Mutating a minibinder against a universal stress protein

The surface that the binder covered on its target, a universal stress protein from Betaproteobacteria, ran from an exposed strand edge and its neighboring loops to a pair of helices. The 68-residue binder laid its second strand along that edge and set its own two helices beside it.

Target sequence: MYKHLLLPTDGSALAGKAIVKGLALAKAFNARVTLVSVVPEFRMVADESFAVPMSAQLKGRYEKEAIARAAGMLRKLQQKAAKSGVKADIVAVTGDLPYRQIIATARSRKCDLVVMASHGRRGLTGLLLGSETVKVLTHSKTPVLVVR

Starting binder sequence: MTEILRRPGYIAFRLPDGDILAMPVGDRNERTVAAMRRLAAEIERALAQSSPEELDEAIEELRRFARR

This is the structural model for those sequences.
Amino acid sequence: MYKHLLLPTDGSALAGKAIVKGLALAKAFNARVTLVSVVPEFRMVADESFAVPMSAQLKGRYEKEAIARAAGMLRKLQQKAAKSGVKADIVAVTGDLPYRQIIATARSRKCDLVVMASHGRRGLTGLLLGSETVKVLTHSKTPVLVVR
Amino acid sequence: MTEILRRPGYIAFRLPDGDILAMPVGDRNERTVAAMRRLAAEIERALAQSSPEELDEAIEELRRFARR
Repeated sequence: MYKHLLLPTDGSALAGKAIVKGLALAKAFNARVTLVSVVPEFRMVADESFAVPMSAQLKGRYEKEAIARAAGMLRKLQQKAAKSGVKADIVAVTGDLPYRQIIATARSRKCDLVVMASHGRRGLTGLLLGSETVKVLTHSKTPVLVVR
Repeated sequence: MTEILRRPGYIAFRLPDGDILAMPVGDRNERTVAAMRRLAAEIERALAQSSPEELDEAIEELRRFARR
């Protein structure tokens, strides 16, 4: 029996489908949930020489605001999960490579199933998985339910 | 539960609803495949037993909000 599901989301409608299915499974398994959002790191093009001291302040401010927005979205999902009897934790982190943060969160929270969306739609007759999903599968030991 | 797909590093089943259950494999051993088949069956059973209307309605409202 699965006890702790990891549900990544980028706020998209397709990620929303994965969240709905993941919460339904968590309810049926009587499992807890971790909701994770990976925010891209702020990067500036280094061709603006006057902006070097300001870019450190801009990075910090941008990342704080982006993390706060992601956390707010996750709290709304957490509240909806709670209304249905599902205990959910939230994690909003920065990272340039979402699959690394997904794997790290699954390990640190001892998640035993990842439920995530696939953004690839090519080859409906074949099993085309998005590159992030393949990276999660090939760099971790956690099963993945891919919602299409 | 329908189809087994074997790829380097993972094995995947296509579920009746079109979603894909995939499991990392280091070695191609039958215990991993058997565990995967059990997981797929548990997922199918869990979703069939779900009474999702309250949860789906709440989540669907959130999906609409997230799309905006």

Every structure and outcome here came from computational prediction, and none from an experiment. Each variant was made from the reference, meaning the best design so far, and its mutations were carried forward only if it became the new reference.

The first variant combined D19Q, L47M and L55I. On the binder's second strand, D19 had formed a salt bridge with target K21, touched V147 and hydrogen-bonded to the R148 backbone. L47, in the first helix, had rested on target K21 and L25, and L55, in the second, on L23 and A24. Predicted binding was weaker. Q19 kept the V147 contact and hydrogen bond but lost the salt bridge, M47 held only L25, and I55 made no lasting contact. These losses may have added up, though none was isolated.

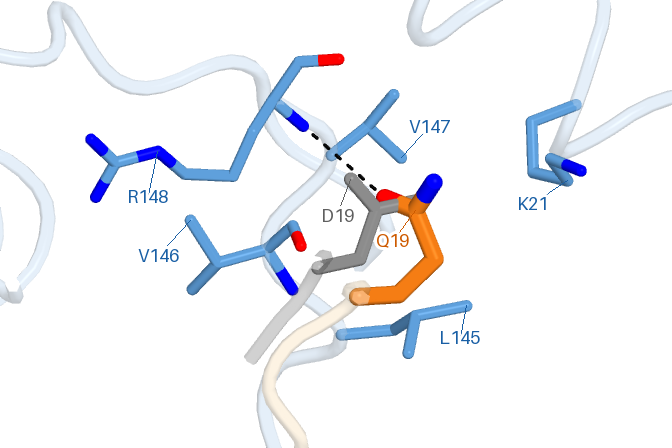
D19Q beside target K21 and L145 to R148, with the old side chain in gray, the new one in orange and target residues in blue. In every panel, a dashed line is a polar contact in that particular model; the text follows the consensus of the predictions, so the two can differ.

G18I added a branched side chain to the second strand, where glycine had only grazed target R148. Predicted binding fell sharply, and the variant could not be placed reliably on the target. Glycine takes little room and allows backbone angles that isoleucine resists, so either crowding or strain could have been responsible.

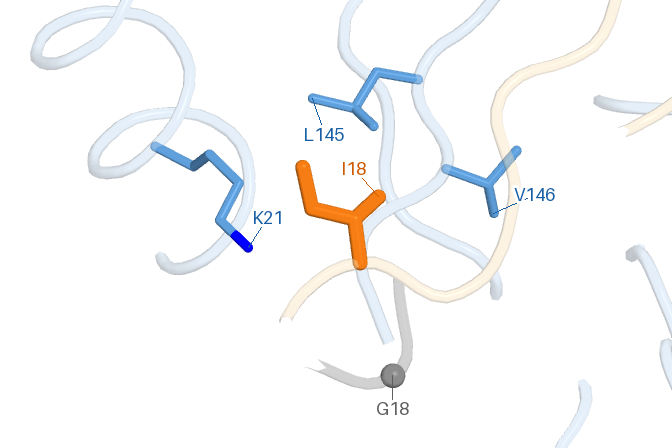
G18I overlaid on the reference pose, near target K21, L145 and V146.

D19S, I59A and R63N came together. D19 had paired with target K21, while in the second helix I59 had leaned on target V20 and R63 had brushed A13. Predicted binding was essentially unchanged. S19 made only faint contacts, A59 met target K17, and N63 touched A13 and hydrogen-bonded to its backbone. Binder L62 also reached target K80, and binder R68 made a backbone hydrogen bond to target K76. The salt bridge thus seemed dispensable here, perhaps offset by the gains along the helix.

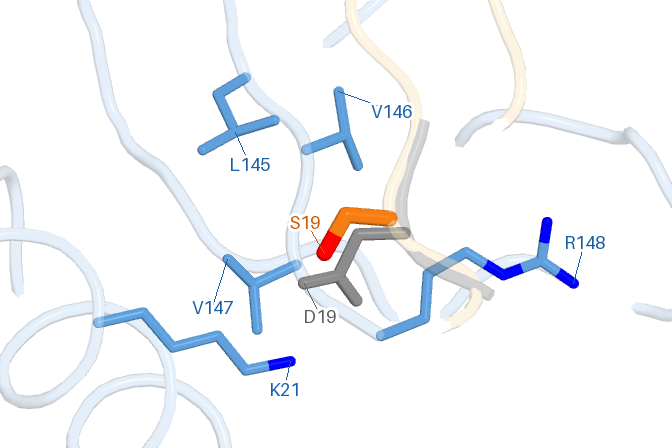
D19S with target K21 and L145 to R148.

The next variant carried L21G, P24M and I43F. In the second strand, L21 had covered target L145, and P24 had nestled against L137, S140, K141 and T142. I43, in the first helix, had touched target L25. The prediction was for much weaker binding, with no dependable arrangement of the complex. Glycine may have left a cavity and loosened the strand, or the larger side chains may have crowded the interface. The effects could not be separated.

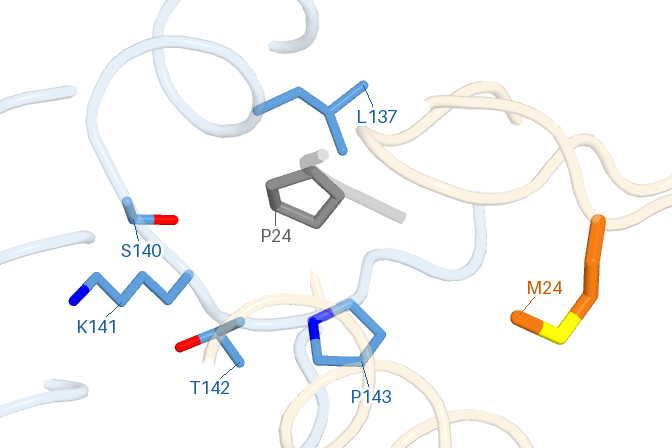
P24M overlaid on the reference pose, with target L137 and S140 to P143.

L39R put a charge in the first helix, where leucine had contacted target Y2 and P143. This made little difference to predicted binding. R39 kept Y2 but not P143, while binder I43 gained target Y2, F29 and L113. Arginine's long carbon chain probably stood in for part of the leucine.

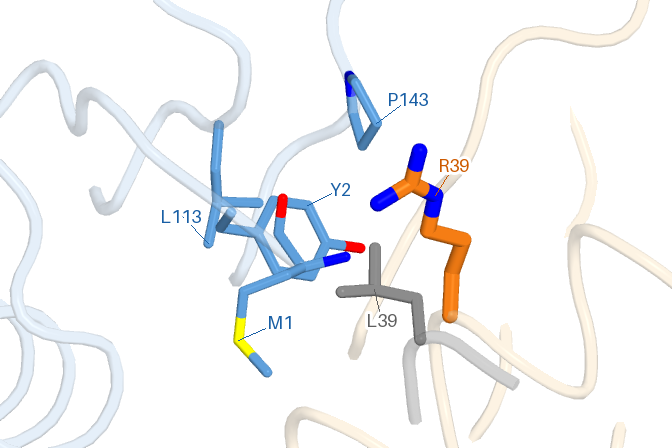
L39R among target M1, Y2, L113 and P143.

L5I, D19S and I20L were tried as a set. The loop residue L5 had skimmed target L127, and D19 had bridged to K21. On the second strand, I20 had touched target L129 and R148 and paired backbones with V146. Predicted binding stayed about level. I5, L20 and binder R7 all lay against target L127, and L20 kept L129 and the backbone pairing. S19 again gave up the salt bridge, binder Y10 lost target L129, and binder P24 lost L137. The hydrophobic contacts seemed to have been redistributed without net benefit.

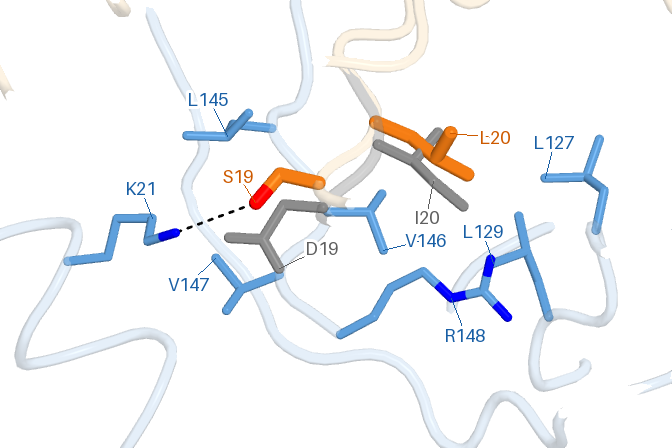
I20L and D19S with target K21, L127, L129 and L145 to R148.

E42A shortened a first-helix residue that had lain against target F29. The variant was predicted to bind about as well as the reference. Alanine still reached F29, suggesting that the contact needed neither glutamate's length nor its charge.

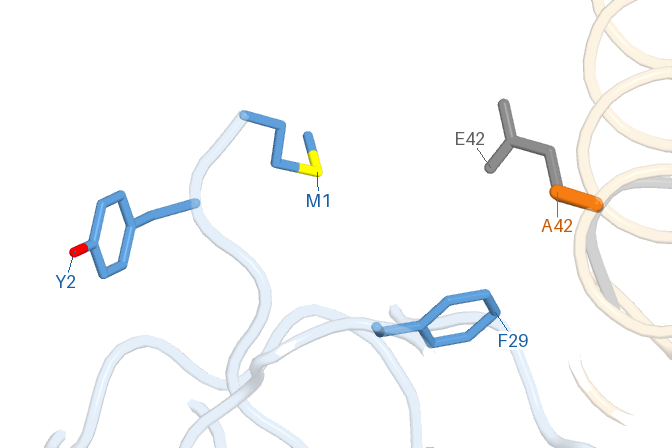
E42A near target M1, Y2 and F29.

A46V enlarged the residue one turn farther along, which had also touched target F29. There was no clear shift in predicted binding. Valine met target L25 and A28 instead, and binder R14 gained a hydrogen bond to the backbone of target T125. The extra bulk apparently fitted but merely traded contacts.

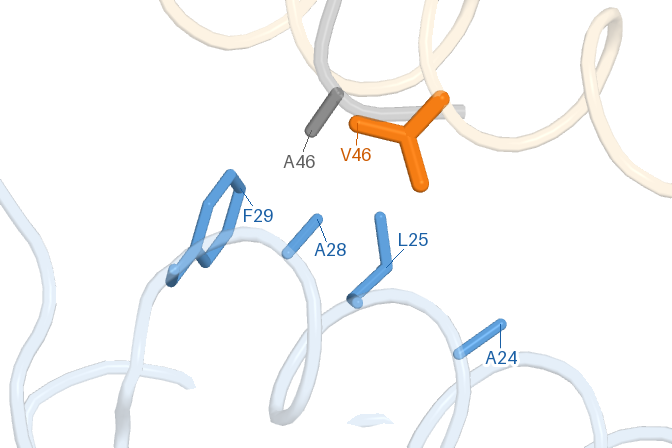
A46V facing target A24, L25, A28 and F29.

D19R reversed the charge of the strand residue that had paired with target K21 and hydrogen-bonded to the R148 backbone. Predicted binding was far weaker, and the binder's position became uncertain. Since serine had been tolerated in combinations, losing the salt bridge seemed an insufficient explanation. More likely, a long positive side chain was unwelcome near target K21 and R148.

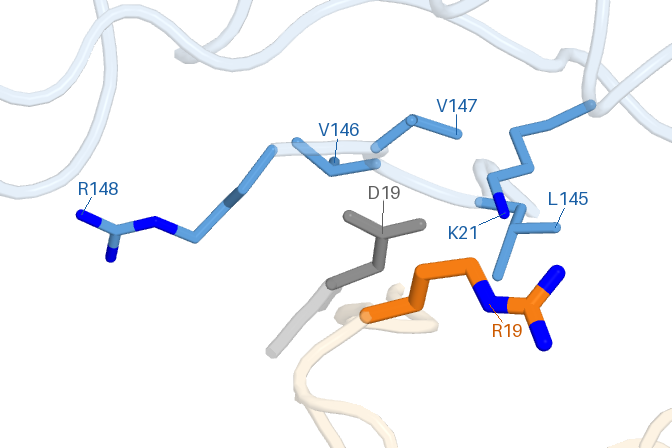
D19R with target K21 and L145 to R148.

P24N changed the end of the second strand, where proline had sat against target L137, S140, K141 and T142. Predicted binding was stronger, and this variant became the reference. N24 hydrogen-bonded to the backbones of target L137 and T138 and stayed against K141. Binder M23 gained target K141 and binder M36 gained P143, although binder Y10 and I20 both lost L129. Asparagine's amide can donate hydrogen bonds, as proline cannot, and it plausibly suited the exposed backbone at the end of this target helix.

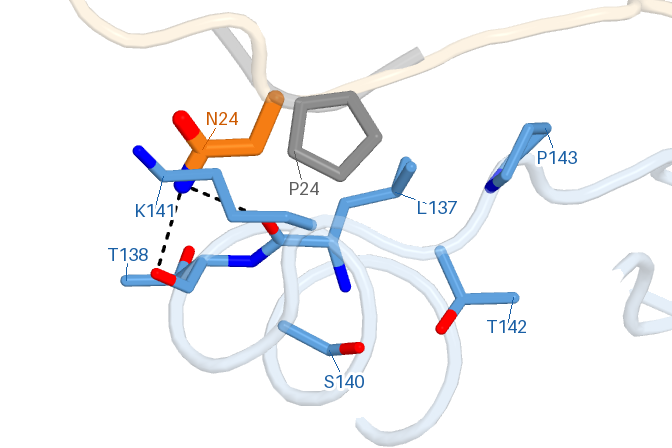
P24N beside target L137, T138 and S140 to P143.

L21D, A46F and L47A were then added to the N24 design. L21 had covered target L145, A46 had lightly touched L25, A28 and F29, and L47 had rested on K21 and L25. A large loss of predicted binding followed, and no trustworthy pose emerged. Burying a charge against target L145, forcing a ring into alanine's space and removing leucine's contacts were all possible causes. Both variants that replaced binder L21 had fared badly, but each had other mutations.

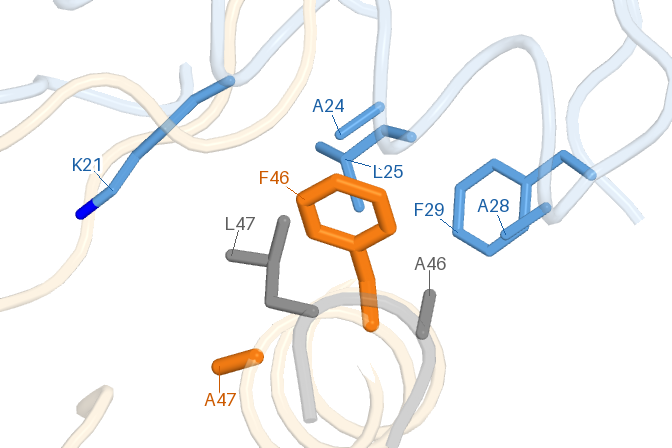
L47A and A46F overlaid on the reference pose, with target K21, A24, L25, A28 and F29.

E54K reversed a charge in the second helix, where glutamate had formed a salt bridge with target K27. Predicted binding hardly moved. K54 had no persistent target contact. The bridge had probably been worth little, as is common for charge pairs exposed to water.

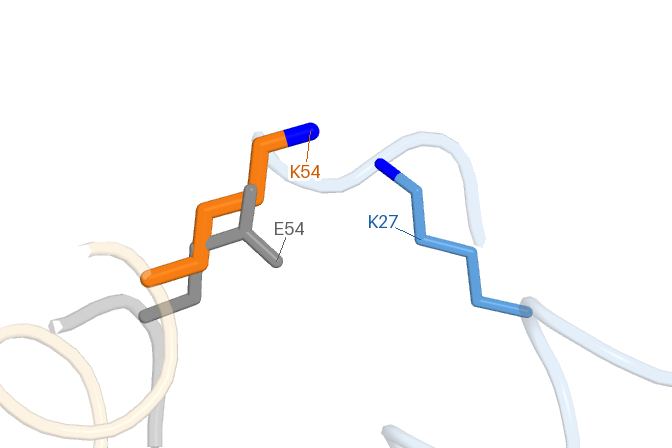
E54K and target K27.

Y10L, R14L and M23I spanned both strands. In the first, Y10 had lain on target L137 and R14 had sat near the like-charged R148. In the second, M23 had contacted target K141 and P143. Binding was predicted to be much weaker. L10 and L14 only grazed their former neighbors, and I23 kept P143 but lost K141. Shorter side chains may have left this region poorly covered, outweighing any relief of charge repulsion, but no single mutation could be blamed.

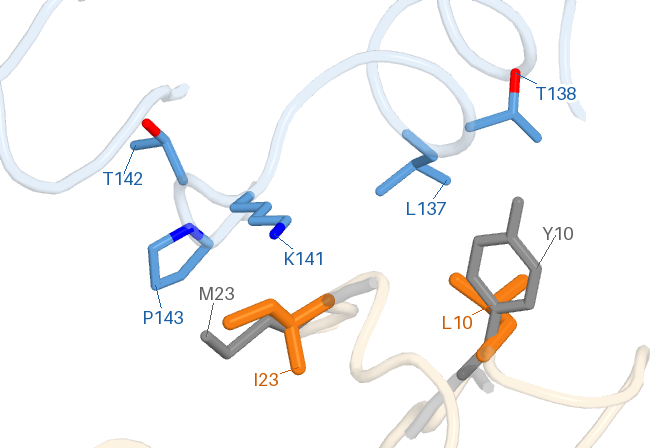
M23I and Y10L with target L137, T138 and K141 to P143.

M23W placed a large ring in the strand position that had touched target K141 and P143. Predicted binding remained comparable. W23 lay against target T142 and P143 and hydrogen-bonded to the K141 backbone, while binder Y10 gained a hydrogen bond to the L137 backbone. Binder D19, I20 and A22 lost close contact with target K21, L127 and L137, respectively, so gains and losses may have cancelled.

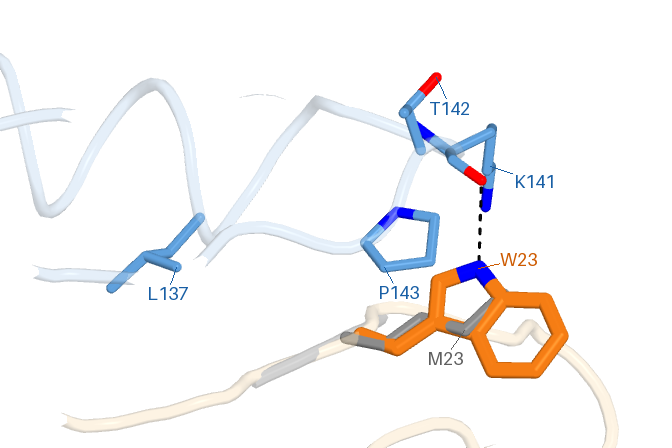
M23W with target L137 and K141 to P143.

R64D reversed a second-helix charge that had made no regular contact with the target. The prediction showed no appreciable change in binding. D64 also stayed clear, which likely explained the tolerance, although binder L39 lost target Y2 and binder L55 lost V20.

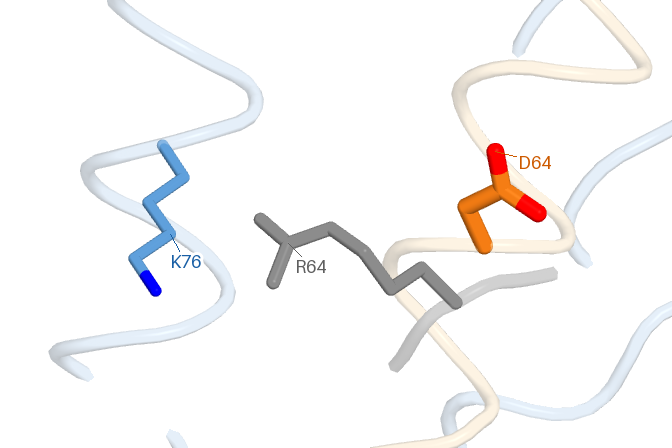
R64D near target K76.

P16D, S50V and F65E were introduced together. In the binder's loops, P16 had made no sustained target contact and S50 had brushed target A24. In the second helix, F65 had leaned on target M73 and K76. This combination gave stronger predicted binding and became the reference, retaining N24. D16 remained out of contact, V50 still only brushed A24, and E65 lightly touched target K76 and K80. Binder E61 gained a salt bridge with target K80 and binder I59 reached K17, while binder D19 lost its close fit against target K21 and binder L62 left I19. Added negative charge may have suited this lysine-rich surface, but the contacts did not clearly explain the gain or single out a mutation.

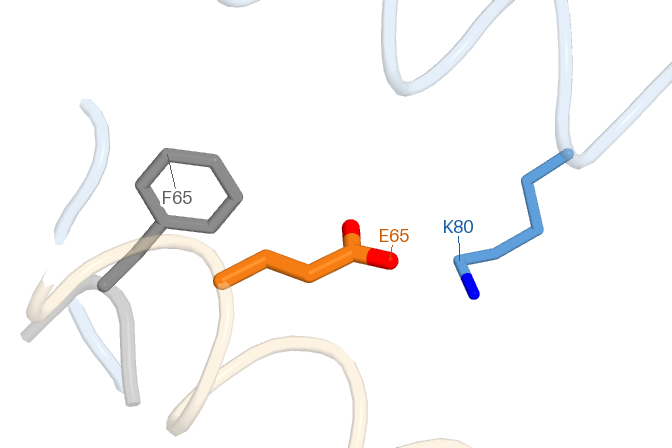
F65E near target K80, with the earlier binder overlaid on the new pose.

V25T added a hydroxyl to the loop after the second strand, where valine had made slight contact with target K141. Predicted binding held steady. Threonine made the same slight contact, as might be expected from a similar shape at the interface's edge.

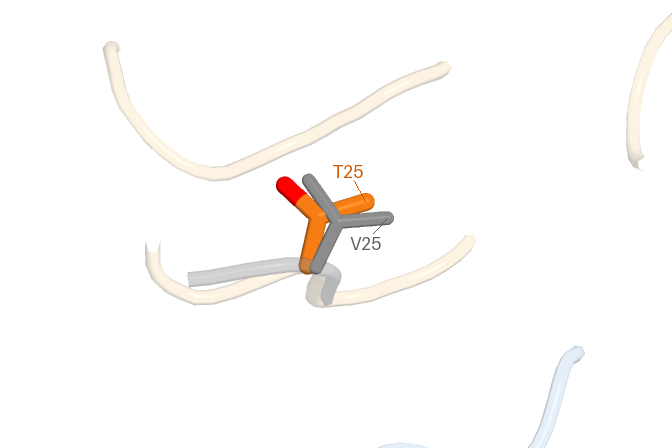
V25T, with no target residue close enough to be drawn.

E42G removed the first-helix side chain that had lain against target F29. Predicted binding was again similar. G42 only skimmed F29, binder L62 gained target I19 and V20, and the bridge between binder E61 and target K80 disappeared. Together with E42A, this suggested that the side chain at position 42 contributed little.

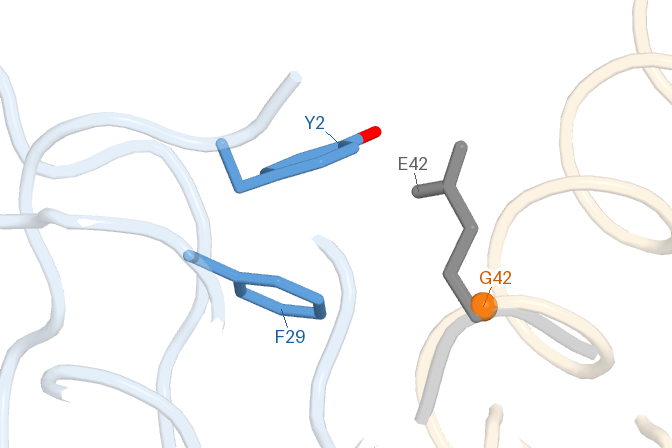
E42G near target Y2 and F29.

The best design overall carried P16D, P24N, S50V and F65E. Its predicted binding was far stronger than that of the starting binder, and its interface was modelled with confidence.

Final binder sequence: MTEILRRPGYIAFRLDDGDILAMNVGDRNERTVAAMRRLAAEIERALAQVSPEELDEAIEELRREARR

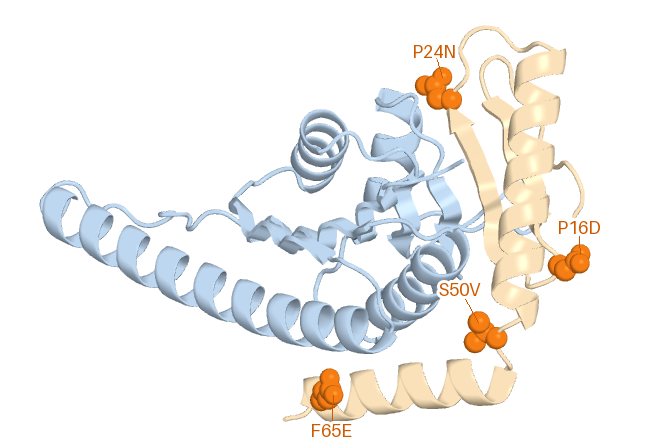
The final complex, with the target in pale blue, the binder in pale orange and side chains that differ from the start as orange spheres.

The predictions favored a binder strand paired with the target's edge, through backbone hydrogen bonds from binder I20 and A22 to target V146 and V144. Along that strand they favored glycine at 18, aspartate at 19 facing target K21 (serine was tolerated in combinations), and asparagine at 24 bonding to the backbones of target L137 and T138. P24N was the only improvement traced to a single mutation.

Hydrophobic side chains supported the strand in the favored model, although most were never tested alone. Binder Y10 covered target L137, L21 covered L145, and M23 lay on K141 and P143, where tryptophan also fitted. Binder I43 and L47 met target L25, while I59 and L62 lay along the target helices. Acidic residues appeared to suit the area near target K80, and binder positions 25, 39, 42, 54 and 64 accepted the substitutions tried.

The predictions argued most clearly against isoleucine at binder position 18 and arginine at 19. On evidence from combined mutations only, they also discouraged glycine or aspartate at 21, phenylalanine at 43 or 46, and shortening Y10, R14 and M23 together.